Interviewer: The target is DNA polymerase III subunit chi, from Gammaproteobacteria: MTRVDFYVVAAHGRGNRHVLACRVADKARRTGHRVVIHTPSPEEARHMDRLLWTFQDQSFVPHGLLGEADPACNPILIGDASQAIEEHDVLINLAMEVPTFFSRFQRLAECVDNEQAVREASRQRYRFYRDRGYPLEMHEIA

The starting minibinder is: MKKKGRKLTAKELKEEREKEKQLDKLDKKLHEVWRKIYKSPGGSEGASEEDKREFKRLLRKMFKLKREFIRIFR

Computed backbone of the complex, before any changes:
């Protein structure tokens, strides 16, 4: 059963969910996991692709776009994760809605910042997972 | 503090488009050089020092351009 983790910026924090997703993806990679970052559009996928080059100083995080990059050398893939055939370890959700295919993955990470629309949508997704009995954990980020 | 309603000047719109084009070009180049390094005989360990230096140079350019892009739209 998919384990769900919410990473939520603290009420007074200024973090954004895209940078948070980069950090979550890199931590998962460093601990031996393979990651698919689900974005709601090709434009957001390209934003994440560029951000992963530079979100932290002086380090390289291997990554690429789903369907373009070779998974053998890129443990982090970005795009429409419904099309991920063989990447069923960690899913990071950046869409506003529950990714209906999430149960194919071992873990789901939800990244939430303090934008009002993002927080409202995330509460609906949290209730969805809770009401269906998925293992849930909340992580507050300063 | 969402800035959706703020109207960018014609100059600011042109600068944004130019920065986006530069970012996209640099992103493509980074992926090309990474692919060369990965596909080298012996993997990344077997990649030429020239390709490794080029990758690091391109990555440094990406950091610089991202900082300039952020400042323009902050």
């Amino acid at each position: 059963m998919t384990r769900v983790d919410f990473y939520v910026v603290a009420a007074h924090g200024r973090g954004n969910r895209h940078v948070l997703a980069c950090r979550v993806a890199d931590k998962a990679r460093r601990t031996g996991h393979r990651v698919v970052i689900h974005t709601p559009s090709p434009e957001e996928a390209r934003h994440m692709d560029r951000l992963l080059w530079t979100f932290q100083d002086q380090s390289f995080v291997p990554h690429g776009l789903l369907g373009e990059a070779d998974p053998a050398c890129n443990p982090i893939l970005i795009g429409d994760a419904s099309q991920a055939i063989e990447e069923h370890d960690v899913l990071i959700n950046l869409a506003m809605e529950v990714p209906t295919f999430f149960s194919r993955f071992q873990r789901l990470a939800e990244c939430v910042d303090n934008e009002q629309a993002v927080r409202e949508a995330s509460r609906q997704r949290y209730r969805f997972y809770r009401d269906r009995g998925y293992p849930l954990e909340m992580h507050e980020i300063a | 503090m969402k800035k959706k309603g703020r109207k960018l000047t014609a100059k600011e719109l042109k600068e944004e488009r130019e920065k986006e084009k530069q970012l996209d070009k640099l992103d493509k180049k980074l992926h090309e050089v990474w692919r060369k390094i990965y596909k080298s005989p012996g993997g990344s360990e077997g990649a030429s020092e020239e390709d490794k230096r080029e990758f690091k140079r391109l990555l440094r350019k990406m950091f610089k351009l991202k900082r300039e892009f952020i400042r323009i739209f902050r």

Designer: Every structure and binding outcome here is a computational prediction rather than a measurement.

Interviewer: Which direction does binding move with the binder mutations p.Asp27His/p.Phe63Tyr?

Designer: Sharply downward, by prediction. Asp27 hydrogen-bonds to target Trp53, despite sitting near the like-charged Asp49, and Phe63 rests against target Thr54, Gln56 and Asp57. The variant has no reliable placement, and either mutation could be responsible.

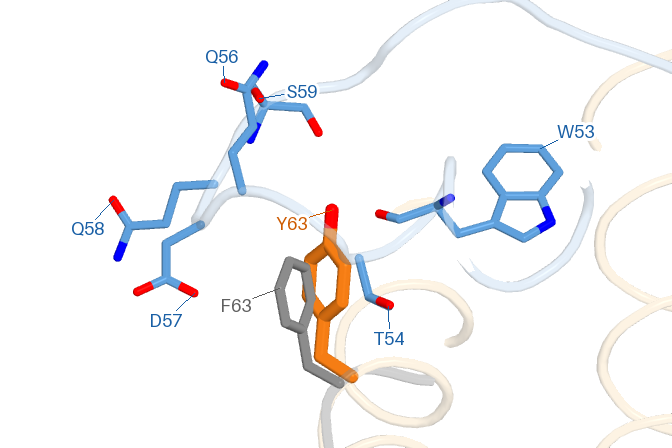
p.Phe63Tyr overlaid on the earlier pose near target Thr54, Gln56 and Asp57, with the old side chain gray, the new orange and target residues blue. Only one of the repeated predictions is pictured each time, with dashes for its possible hydrogen bonds; the text follows the consensus of the predictions, so the two can differ.

Interviewer: Would switching to p.Leu23His/p.His31Phe improve our design?

Designer: No, it's a large predicted setback, with no settled binding mode. Leu23 only grazes target Arg50, but His31 hydrogen-bonds to target Asp49 and lies against Trp53 and His63. Phenylalanine cannot make that bond, which may contribute.

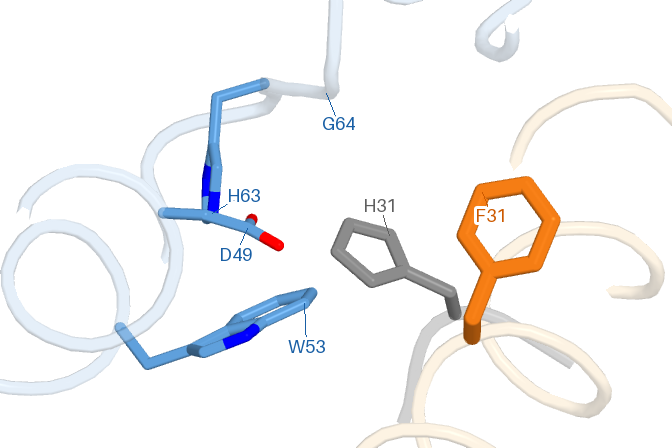
p.His31Phe overlaid on the earlier pose near target Asp49, Trp53 and His63.

Interviewer: Does p.Asp27His/p.Phe63His show enhanced affinity?

Designer: No, predicted affinity is greatly diminished, and the placement is uncertain. Both variants with His27 fare badly, perhaps through disturbing the bond to target Trp53, but both also replace Phe63.

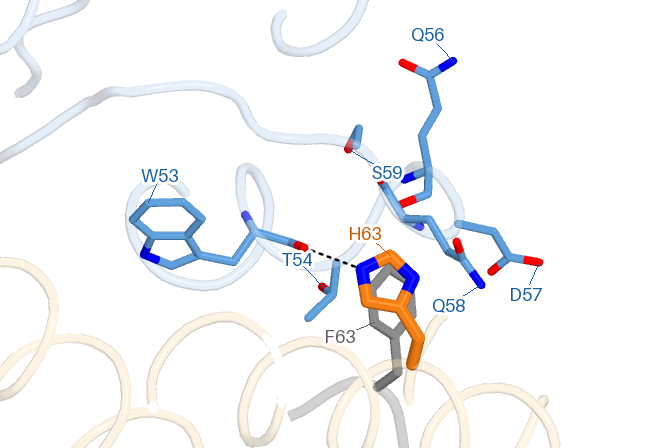
p.Phe63His near target Thr54, Gln56 and Asp57.

Interviewer: Where does p.Asp24Tyr/p.Phe63Tyr take binding?

Designer: Far downward in the prediction, leaving no dependable pose. Asp24, on the binder's first helix, forms a salt bridge with target Arg50 that neutral tyrosine cannot replace. Tyr63 again comes with a partner, so its own effect is unknown.

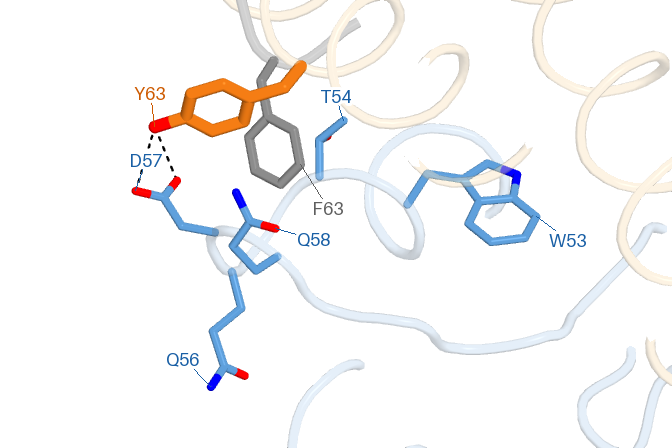
p.Phe63Tyr near target Thr54, Gln56 and Asp57.

Interviewer: Would p.Leu59Asn be an improvement?

Designer: No, a major predicted setback. Leu59, on the second helix, lies against target Trp53. Asparagine finds no convincing fit, probably because a polar amide covers that ring poorly.

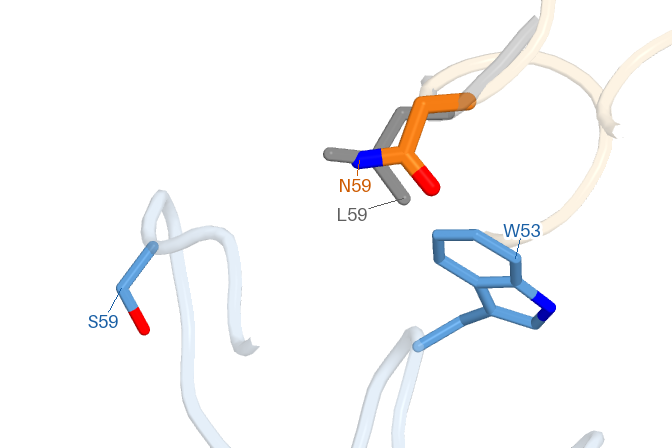
p.Leu59Asn overlaid on the earlier pose near target Trp53 and Ser59.

Interviewer: Is affinity enhanced by p.Leu30Ile?

Designer: No, computed affinity falls steeply, and the pose becomes unreliable. Leu30 meets target Trp53 from the first helix. Isoleucine is just as greasy but branches nearer the backbone, so shape seems to matter.

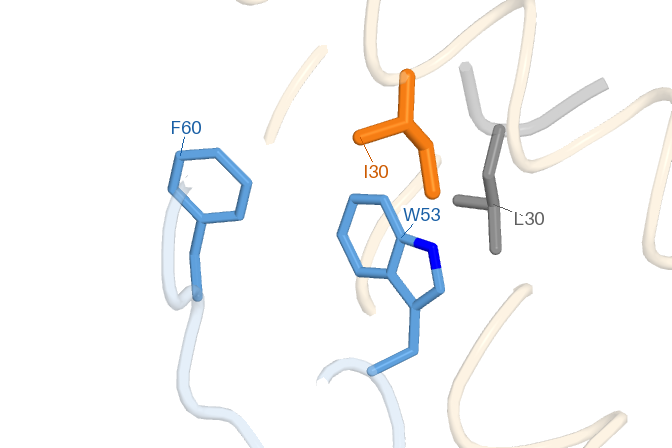
p.Leu30Ile near target Trp53 and Phe60.

Interviewer: Which way does binding go with p.Trp34Glu/p.Met62Tyr?

Designer: Steeply downward, as modelled, with no clear docking. Trp34 covers target Phe60 and Pro62 and hydrogen-bonds to Asn74, while Met62 touches target Trp53 and Thr54. Putting a charge on a hydrophobic patch could hurt, as could stiffening position 62.

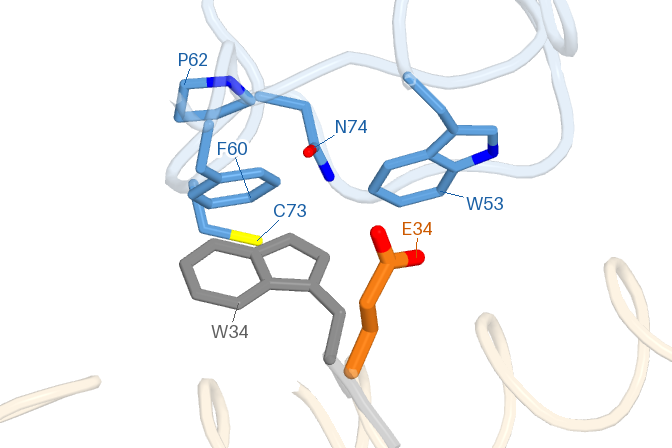
p.Trp34Glu overlaid on the earlier pose near target Phe60, Pro62 and Asn74.

Interviewer: Would we gain by moving to p.Glu20His?

Designer: No, it's a predicted setback, though milder than the earlier ones. Glu20 forms a salt bridge with target Arg50. With histidine the placement is doubtful, suggesting that the negative charge matters.

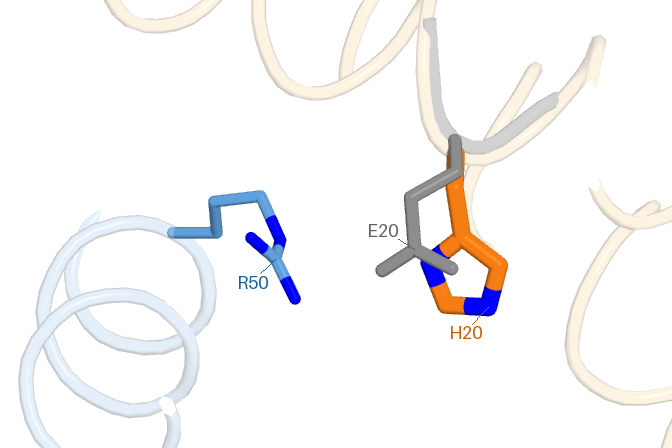
p.Glu20His near target Arg50.

Interviewer: Does p.Lys3Leu/p.Lys39Tyr bind more tightly than the starting design, still the best so far?

Designer: Yes, predicted affinity is enhanced, and we carry both mutations forward. Neither lysine has a lasting target contact, nor does the new Leu3 in its loop. Tyr39, on the first helix, hydrogen-bonds to target Asp70, and binder Leu23 now settles against Arg50. The new bond plausibly helps, though neither mutation is tested alone.

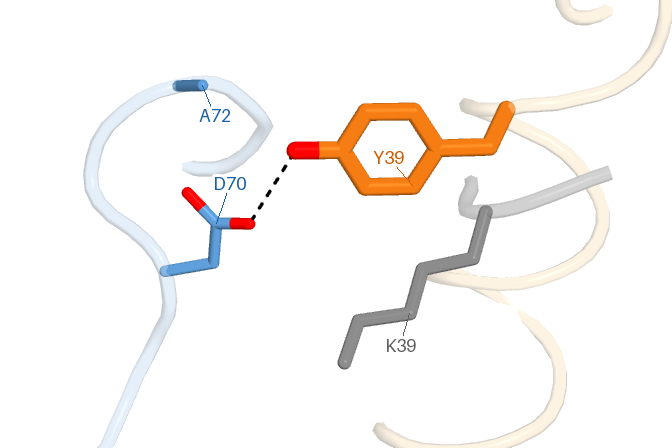
p.Lys39Tyr near target Asp70 and Ala72.

Interviewer: From that design, which direction does binding move with p.Met1Phe/p.Leu59Glu?

Designer: Far downward, by prediction, with no trustworthy pose. Met1 has no regular target contact at this stage. Glutamate, like asparagine, puts a polar group where Leu59 meets target Trp53, making it the likelier cause.

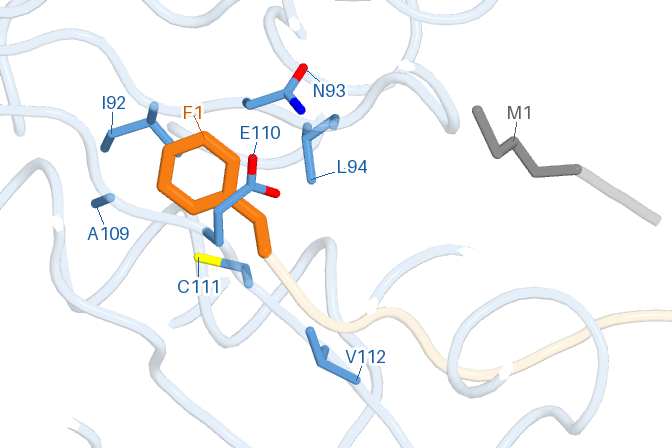
p.Met1Phe overlaid on the earlier pose near target Ile92, Leu94 and Cys111.

Interviewer: Would p.Leu30Phe improve on the best design so far?

Designer: No, it's a severe predicted setback, and the fit is unresolved. Both a larger ring and leucine's own isomer fare badly here, so the space beside target Trp53 appears to suit leucine's shape.

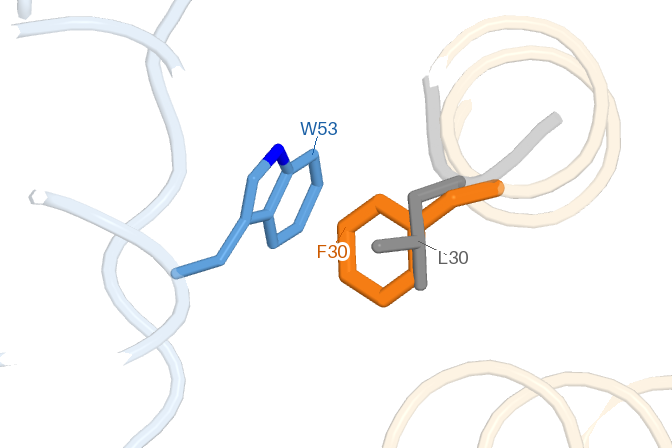
p.Leu30Phe overlaid on the earlier pose near target Trp53.

Interviewer: Does p.Phe55Leu/p.Leu59Tyr enhance affinity?

Designer: No, modelled affinity is much diminished, without a well-defined pose. Both original residues touch target Trp53, and Phe55 also reaches Phe60. Shrinking one while enlarging the other may spoil their joint fit.

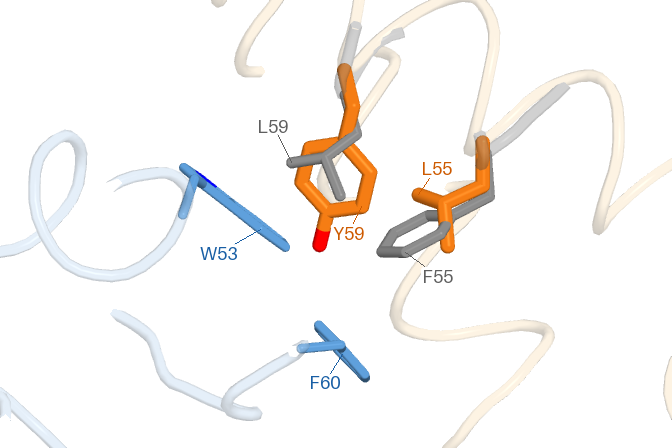
p.Phe55Leu/p.Leu59Tyr overlaid on the earlier pose near target Trp53 and Phe60.

Interviewer: How does binding shift with p.Met62Phe?

Designer: Strongly downward in the prediction, with no credible placement. Flexible Met62 fits against target Trp53 and Thr54. A rigid ring may not, which would also fit the earlier result with Tyr62.

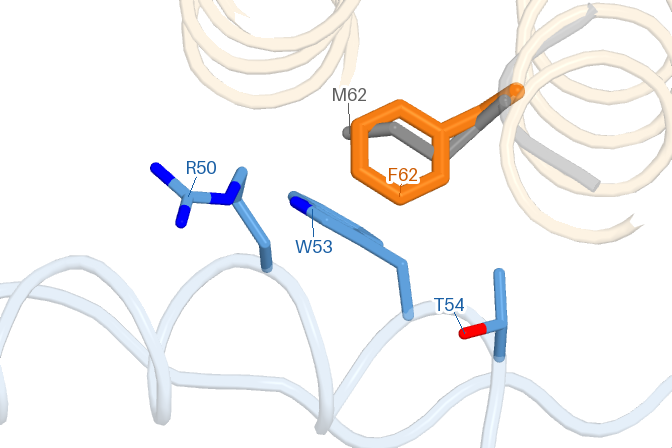
p.Met62Phe near target Arg50, Trp53 and Thr54.

Interviewer: Would swapping in p.Lys66Phe improve things?

Designer: Yes, it's a large predicted improvement, and becomes the best design so far. Lys66, on the second helix, touches and hydrogen-bonds to target Thr54. Phenylalanine gives up that bond but spreads across Arg50, Leu51 and Thr54. It probably buries more nonpolar surface, and removing a positive charge near Arg50 may also help.

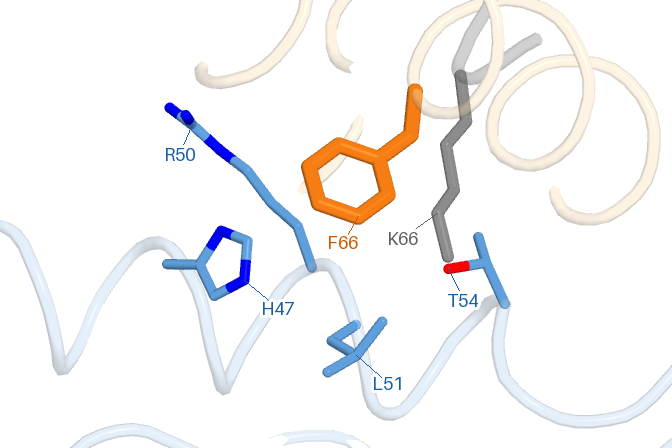
p.Lys66Phe near target His47, Arg50, Leu51 and Thr54.

Interviewer: Is affinity enhanced over that design by p.His31Ala/p.Tyr38Glu?

Designer: No, predicted affinity drops heavily, and the docking is uncertain. His31 hydrogen-bonds to target Asp49 and the His63 backbone, while Tyr38 lies on target Ala72 and Cys73 and bonds to the Ala72 backbone. Two rings that combine packing with hydrogen bonding disappear together, so I can't divide the cost.

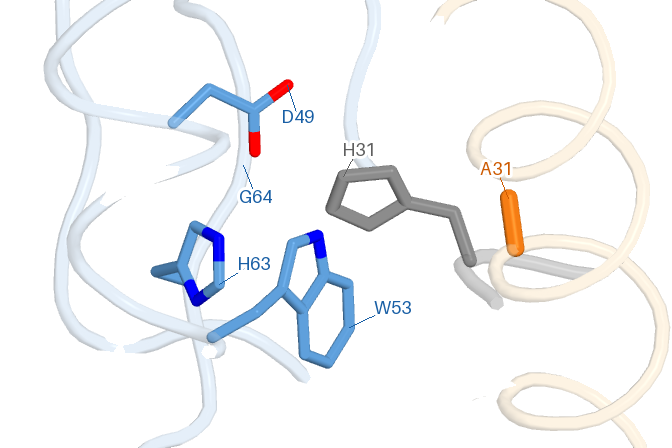
p.His31Ala overlaid on the earlier pose near target Asp49, Trp53 and His63.

Interviewer: Which direction does binding take with p.Glu20Asp/p.Phe63Arg?

Designer: Upward, by prediction, so both mutations are kept. Glu20 pairs only with target Arg50, whereas Asp20 forms salt bridges with Arg46 and Arg50 and adds a backbone hydrogen bond with Arg50. Arg63 keeps phenylalanine's packing against target Thr54 and Asp57 and also donates hydrogen bonds to the backbone of Gln56, Asp57 and Ser59. Elsewhere, binder Asp24 gains a salt bridge to Arg46, and Phe66 reaches His47. Either mutation, or both, could explain the gain.

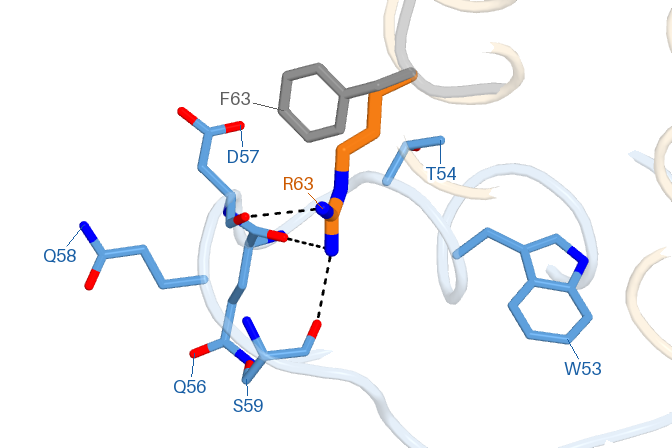
p.Phe63Arg near target Thr54, Gln56, Asp57 and Ser59.

Interviewer: Would replacing the best design so far with its p.Phe55Asp variant be an improvement?

Designer: No, a predicted setback. Phe55 lies against target Trp53 and Phe60, while aspartate holds no lasting contact, and the binder shifts. Its Arg35, Met62 and Phe66 pick up target Cys73, Phe60 and Trp53 respectively, but Leu59 leaves Trp53, and Met1 loses contacts it has acquired with His18 and His47. The ring probably helps seat the second helix.

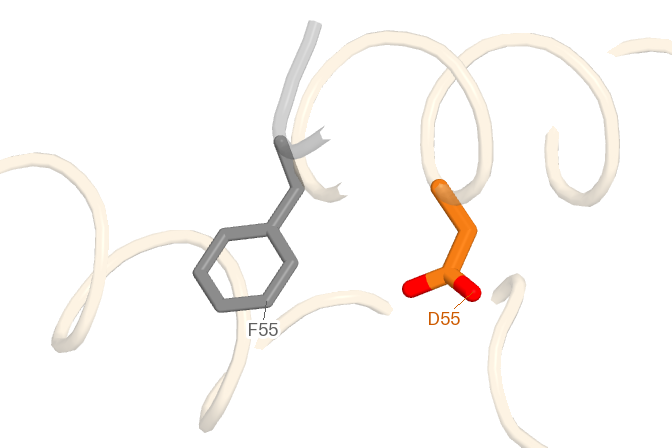
p.Phe55Asp, with the old binder overlaid on the new pose and no target residue close enough to draw.

Interviewer: Which design is best overall?

Designer: The one carrying p.Lys3Leu/p.Glu20Asp/p.Lys39Tyr/p.Phe63Arg/p.Lys66Phe. It is predicted to bind far better than the start, with a confidently modelled interface.

Its sequence is: MKLKGRKLTAKELKEEREKDKQLDKLDKKLHEVWRKIYYSPGGSEGASEEDKREFKRLLRKMRKLFREFIRIFR

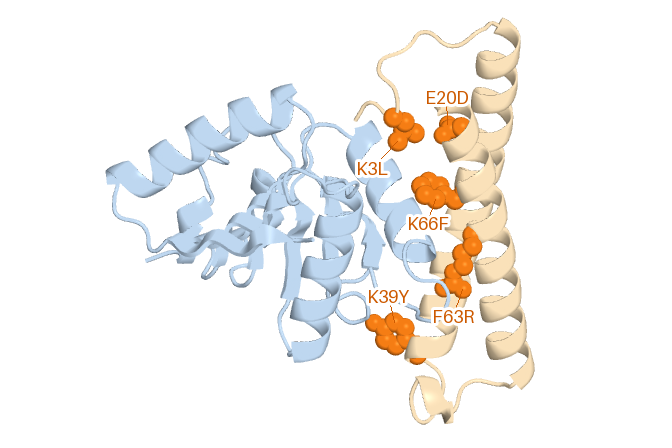
The final complex, with the target pale blue, the binder pale orange and side chains that differ from the start as orange spheres.

Interviewer: What does this target want from a binder?

Designer: The predictions favor a close hydrophobic fit around target Trp53 and Phe60, supplied by binder Leu30, Trp34, Phe55, Leu59 and Met62, plus an aromatic ring at position 66 over target His47, Arg50, Leu51 and Thr54.

Around that core, they favor acids at binder positions 20 and 24, facing target Arg46 and Arg50. The best design also uses hydrogen bonds from Asp27 to target Trp53, His31 to Asp49, Tyr38 to the Ala72 backbone, Tyr39 to Asp70, and Arg63 to the backbone of the loop from Gln56 to Ser59, though those positions are only ever changed in pairs.

They argue against polar replacements at 55 or 59, rings at 30 or 62, and losing the acid at 20. Near target Trp53, even exchanging leucine for isoleucine is predicted to be costly.